Designing a minibinder for a Bacteroidota cation-binding protein

A patch of hydrophobic side chains ringed by charges poses a double problem: a binder must cover the oily part while finding partners for the polar rim. The site on this Bacteroidota cation-binding protein was such a surface, with leucines and a methionine lying among histidines, lysines, arginines and glutamates. All the structures and outcomes here are model predictions, untested by experiment.

The target sequence: MMSEPIKRHEALQPLSREHHQGLLLAMKVGKGLKKGVALNRIKKYVDWFFSHYLKSHFEAEEKYAFPILDDDHPGVQQALEEHRKIEAFVKSPMHGIQEEQLIEFKQLLEGHIRLEERQLFNEIQEKATAEELQKLEEVLNEADFCLTWSDEFWK

The starting 87-residue binder: QKQHEEEEIEDEEFENERERREREKRARLIAAMRDFLEQLMEEDDDDDDEDDLEIMKEIVQDIEYMGDYYSPRALRQFLRFIIELLQ

The two are predicted to dock like this:
């Protein structure tokens, strides 16, 4: 049991697939930084990805998934703080962006996704009632990752 | 009506066989990706890439347990994108 990974409940799989896309975003940011790509090109992609994928992802977690755990759950509080930090980065002006901010964003996003996958989603699927899981299945609409971004700076 | 139950059993067996073949195809795709990542870890000395490889290893592990929910076509496209990104 503990020697094998825990299978993700079907109700949460749409969110986990979106997490995989978020990790790819973090890697693309890292590759852009390593290649010396202009920072505003990287930030434009981050903002685009947030508006098309992460915004609704965070809203679904906050409305339907996190409430399954206790309001004062430390991991939920950390995840909420991280949502606000990511949102603040997206809202920050593109003018004057620093390399350090993108590095911090990459690390924040990666750690945030790990917190949710390795701790919170495991606890959520174990605690959730059948009715809560059914509600998640009804309301989660996985983002369409067929949308393309023309400035593939990571290649 | 009298053959209805036999037709439902045959349809269910056909669906189970299709699901089994899709699961096997997903498993082969996942195994190929795991082998690819292990090869990259052995051949690449660049410390900057090590964090990305560990993240990809985590993603492949997660997909292994959710593979039934990805269609083989969607999984292949996703894994191909990962391979292209790492090279």
């Amino acid at each position: 049991m503990m020697s094998e990974p825990i299978k993700r409940h079907e109700a949460l799989q749409p969110l986990s697939r979106e997490h995989h896309q978020g990790l790819l975003l973090a890697m693309k940011v890292g590759k852009g930084l390593k290649k010396g790509v202009a920072l505003n090109r990287i930030k434009k992609y981050v903002d685009w990805f947030f508006s098309h994928y992460l915004k609704s992802h965070f809203e679904a977690e906050e409305k339907y998934a996190f409430p399954i755990l206790d309001d004062d759950h430390p991991g939920v509080q950390q995840a909420l703080e991280e949502h606000r930090k990511i949102e603040a980065f997206v809202k920050s002006p593109m003018h004057g962006i620093q390399e350090e901010q993108l590095i911090e964003f990459k690390q924040l996003l990666e750690g945030h996704i790990r917190l949710e996958e390795r701790q919170l989603f495991n606890e959520i699927q174990e605690k959730a009632t059948a009715e809560e899981l059914q509600k998640l299945e009804e309301v989660l609409n996985e983002a369409d990752f067929c949308l393309t971004w023309s400035d593939e700076f990571w290649k | 009506q009298k053959q209805h139950e036999e037709e439902e059993i045959e349809d269910e067996e056909f669906e189970n066989e299709r699901e089994r073949r899709e699961r096997e195809k997903r498993a082969r795709l996942i195994a190929a990706m795991r082998d690819f990542l292990e090869q990259l870890m052995e051949e690449d000395d660049d410390d900057d890439d090590e964090d990305d490889l560990e993240i990809m290893k985590e993603i492949v592990q997660d997909i292994e347990y959710m593979g039934d929910y990805y269609s083989p076509r969607a999984l292949r496209q996703f894994l191909r994108f990962i391979i292209e990104l790492l090279q």

The binder began with its second and third helices against the site. Its I55, M56, I59, F78, F81 and L85 covered the target's H20, L23, L24 and M27, while its acidic residues reached the target's K34, K106 and R118. In each round, a script mutated the current lead, initially this design.

In round 1, E58Q/Q61Y/Y70I lowered predicted binding sharply. The binder's E58 had formed a salt bridge with target R118, Q61 had rested on target P5, and Y70 had hydrogen-bonded to target H20. The variant could not be placed reliably, so the lost charge and hydroxyl were only suspects.

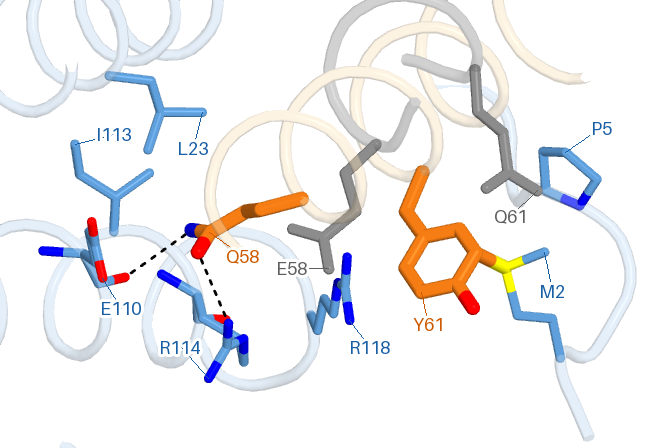
E58Q and Q61Y near target P5, R114 and R118, with old side chains in gray, new ones in orange and target residues in blue. The close-ups each come from a single predicted structure, whose polar contacts are dashed; a bond that most other predictions lack is treated as absent in the text.

Round 2 modeled M66H/F78N, which appeared to impair binding. The binder's M66 had lain against target Q13, and F78 against target H20 and L24. A small amide is probably a poor substitute for a ring beside leucine, but no dependable pose emerged to support that.

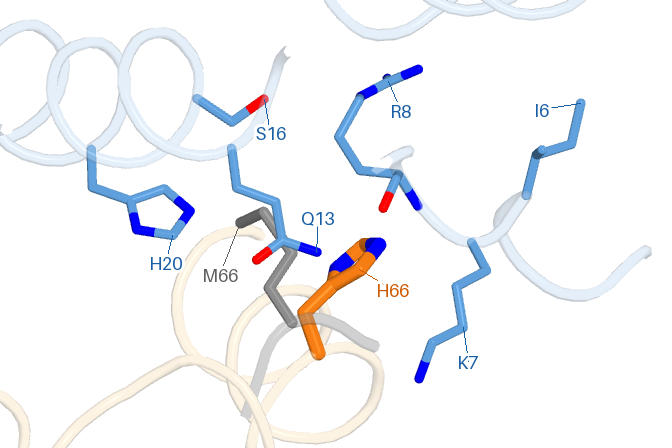
M66H near target R8, Q13, S16 and H20.

Round 3 placed F78Q/L86E below the current lead in predicted binding. The binder's L86 had only grazed target M27 and K31, and the new pose was again uncertain. Both polar replacements of F78 had now accompanied a decline, hinting that this position needed a hydrophobic group.

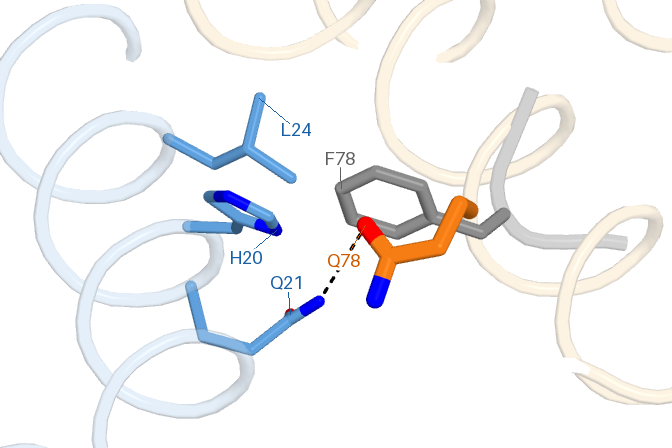
F78Q near target H20, Q21 and L24.

Once M66E/Y70F/I82V was introduced in round 4, the design became a weaker predicted binder. The mutations put a charge where methionine had met target Q13, removed tyrosine's hydroxyl, and shortened a side chain that had brushed target L24. With no trustworthy pose, the cause stayed open.

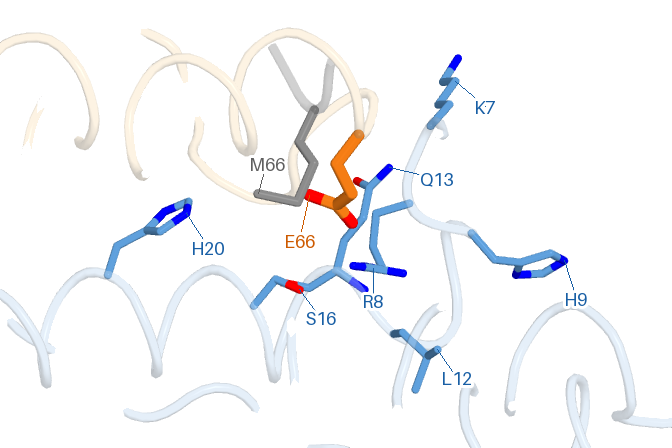
M66E near target R8, Q13 and S16, with the variant laid onto the earlier design's pose.

In round 5, Y65A raised predicted binding and became the current lead. The tyrosine had packed against target P5, which alanine hardly reached, and the binder's D62 gained a salt bridge to target R118. The ring was evidently dispensable, and removing it may have let the helix settle more favorably.

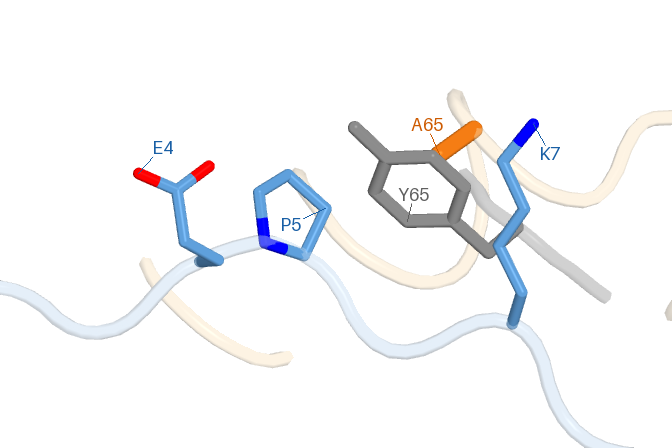
Y65A near target E4, P5 and K7.

The model for round 6 carried Y70F/F81Y and suggested greatly impaired binding. The binder's Y81 kept its contact with target L24 and added a hydrogen bond to target K28. However, F70 held on only to target R17, losing both packing and the hydrogen bond at H20, and the binder's F78 also left that histidine. Loosening around H20 plausibly outweighed the new bond.

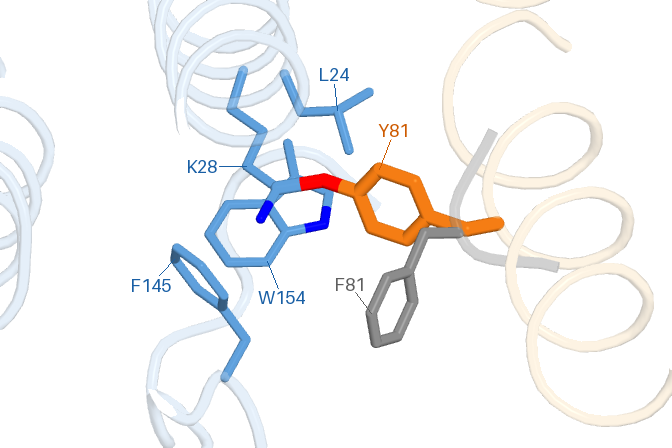
F81Y near target L24, K28 and W154.

In round 7, D51E/I55T came out above the current lead in predicted binding and replaced it. Like isoleucine, the binder's T55 packed against target L23 and M27, but it also hydrogen-bonded to target R114. E51 approached the like-charged target E110, where aspartate had made no lasting contact. Threonine, with a methyl and a hydroxyl, seemed suited to this boundary between oily and charged surface, though it was not tested alone.

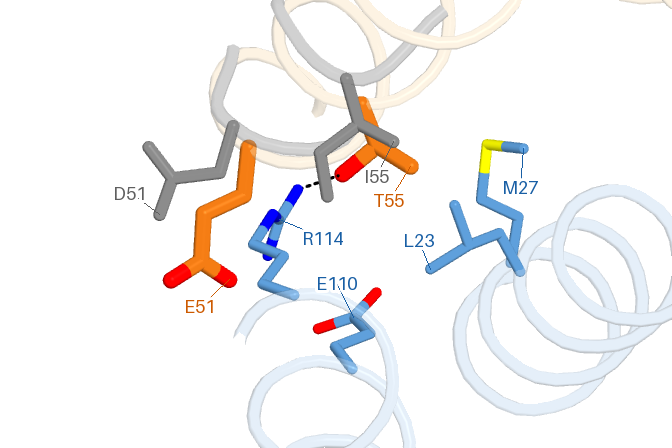
I55T and D51E near target L23, M27, E110 and R114.

With Y70S/E84D in round 8, the binder was predicted to be weaker. Serine at 70 lost target H20 and scarcely reached R17, while the shorter acid at 84 lost its salt bridge to target K155. The binder's D62 also let go of H20. Either shortening could have contributed.

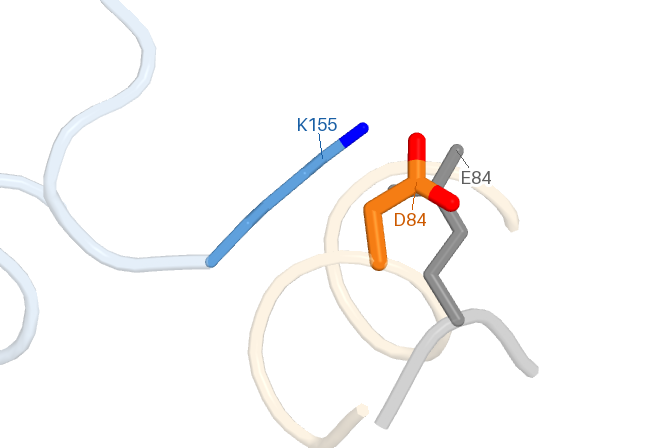
E84D near target K155, with the old binder laid onto the new pose.

In round 9, A65G/E84Y kept predicted binding about steady and was not carried forward. Glycine gave up a faint contact with target P5. The binder's Y84 traded the salt bridge to target K155 for packing on W154 and K155 and a hydrogen bond to the W154 backbone, a possibly even exchange.

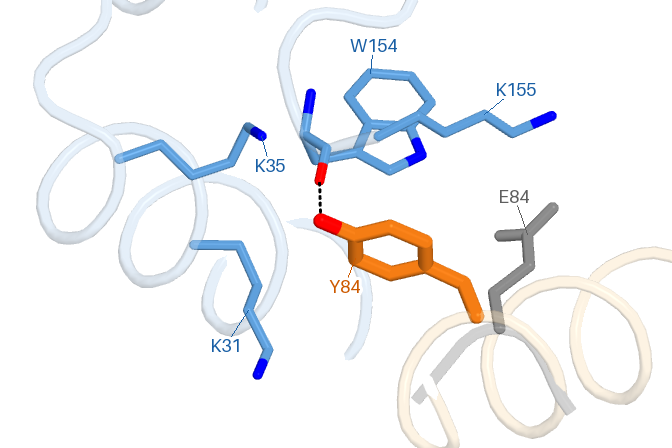
E84Y near target W154 and K155.

Round 10 modeled D49Q/T55S, and binding appeared to suffer. Neutralizing the binder's D49 removed its salt bridge to target K34. S55 still hydrogen-bonded to target R114 but, lacking threonine's methyl, no longer packed on L23 and M27. The hydroxyl alone may not have been enough, although the lost charge was an equally plausible cause.

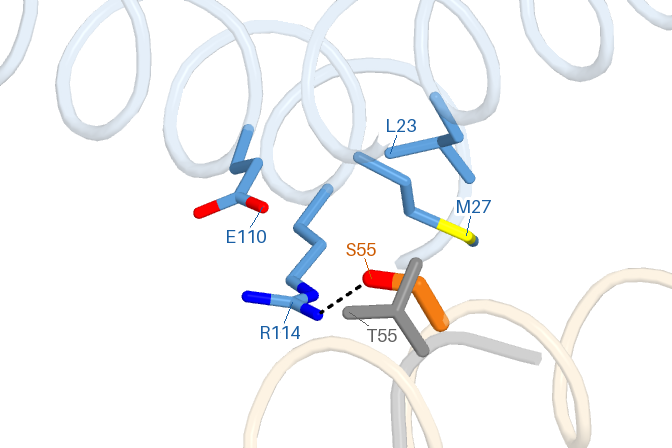
T55S near target L23, M27 and R114.

Round 11 put M56G/Y69F/Y70I below the current lead in predicted binding. The binder's G56 kept little of methionine's contact with target M27, and glycine also tends to destabilize helices. In the loop, F69 lay on target R17 but lost the contacts with E10 and Q13 and a backbone hydrogen bond, while I70 had no stable hold on the target.

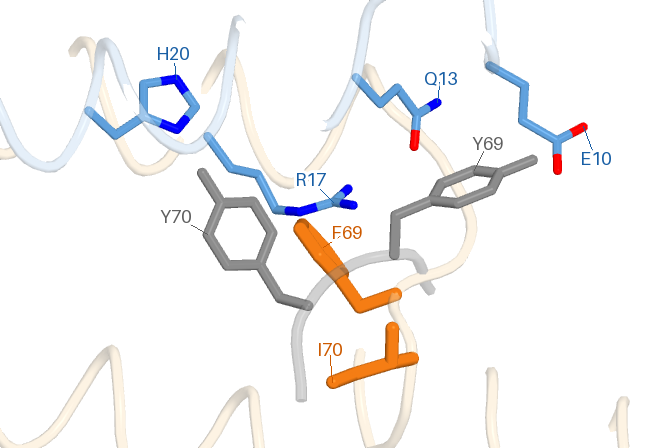
Y69F and Y70I near target E10, Q13, R17 and H20.

Once D49A/E58K was made in round 12, the design became a much weaker predicted binder. The binder lost its salt bridges from D49 to target K34 and from E58 to target R114 and R118. The new lysine hardly touched those arginines, as would be expected between positive charges.

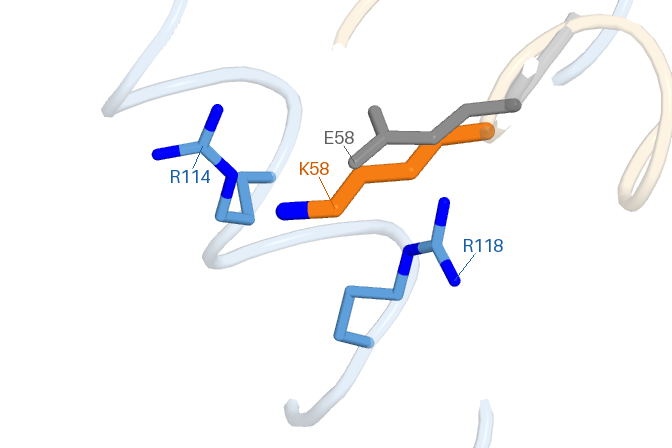
E58K near target R114 and R118.

In round 13, D62I/E84L raised predicted binding and became the current lead. The binder's D62 had hydrogen-bonded to target H20 but sat close to the negative E117. Isoleucine removed that pairing of like charges and packed against target S16, H19, H20 and E117, while L84 gave up contact with target K155. Position 62 was the likelier source of the gain, though the mutations came together and the pose also shifted.

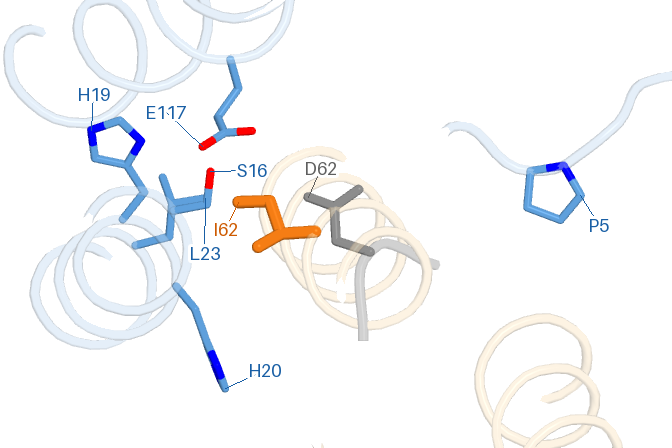
D62I near target S16, H19, H20 and E117.

The round 14 model carried L85V, which appeared to leave binding essentially unaffected, so the lead kept leucine. Valine stayed against target M27 but lost the packing and backbone hydrogen bond with K31, suggesting that those contacts contributed little.

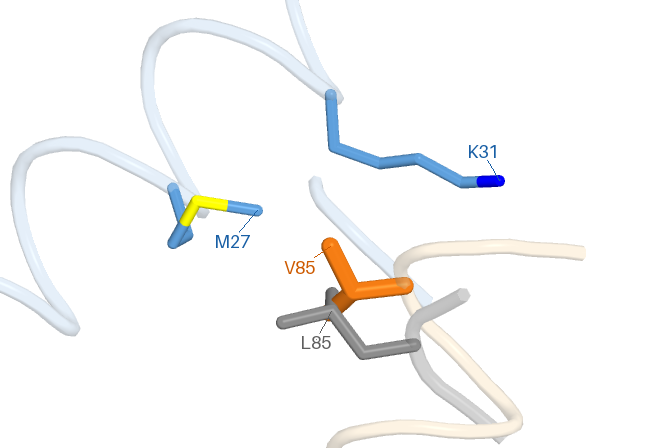
L85V near target M27 and K31.

In round 15, E58Y/F81D fell far below the current lead in predicted binding. The binder's Y58 packed against target L23, R114 and R118 but could not replace the salt bridge to R118. D81 hardly reached target L24, where phenylalanine had covered both L24 and K28. Losing an ion pair and putting a charge beside a leucine could each have been costly.

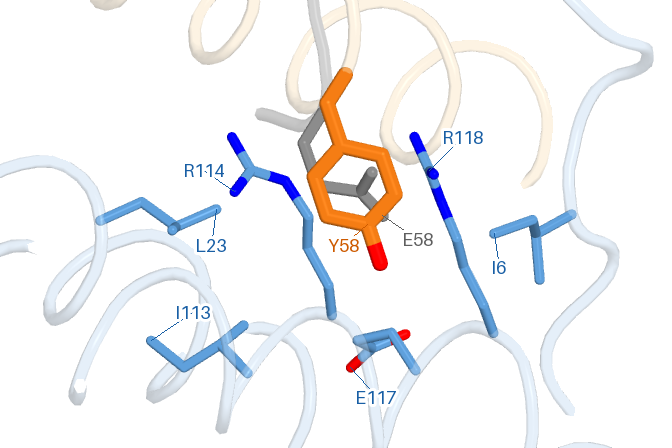
E58Y near target L23, R114 and R118.

With E19Q/I82M/L84E in round 16, the design became a tighter predicted binder and the current lead. The binder's positions 19 and 82 had no lasting target contact before or after, and the restored E84 only skimmed target K155. Backbone hydrogen bonds appeared from binder D48 to target K34 and from M66 to target Q13, but the mutated residues' own contacts did not explain the gain.

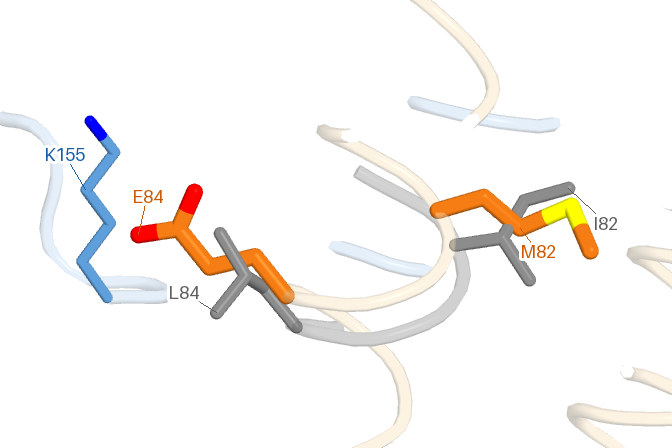
L84E and I82M, with target K155.

That design was the best overall, with a confidently modeled interface and far better predicted binding than the start. It carried E19Q/D51E/I55T/D62I/Y65A/I82M, with position 84 back at glutamate.

Its sequence: QKQHEEEEIEDEEFENERQRREREKRARLIAAMRDFLEQLMEEDDDDDDEEDLETMKEIVQIIEAMGDYYSPRALRQFLRFMIELLQ

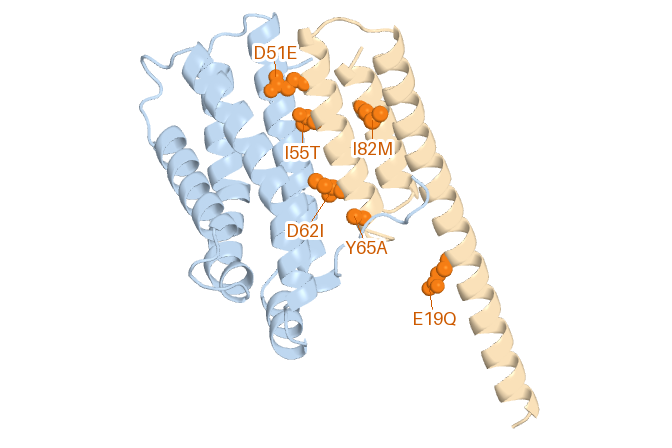
The final complex, with the target in pale blue, the binder in pale orange and side chains that differ from the start as orange spheres.

Most mutations were tested in groups, so the preferences for single positions are inferences. At the center, the predictions favored hydrophobic binder residues over target H20, L23, L24 and M27: M56, I59, F78 and F81, with leucine or valine at 85. They also favored isoleucine at 62 beside target H19 and E117, threonine at 55 between the oily patch and target R114, and a small residue at 65.

Around the rim, the predictions favored acids at binder 49 and 58, facing target K34 and R114/R118, and tyrosine at 70 to pack on target R17 and hydrogen-bond to H20. Position 84 was more forgiving. The changes to avoid, on this computed evidence, were removing or reversing those acidic charges, replacing Y70, and making F78 or F81 more polar.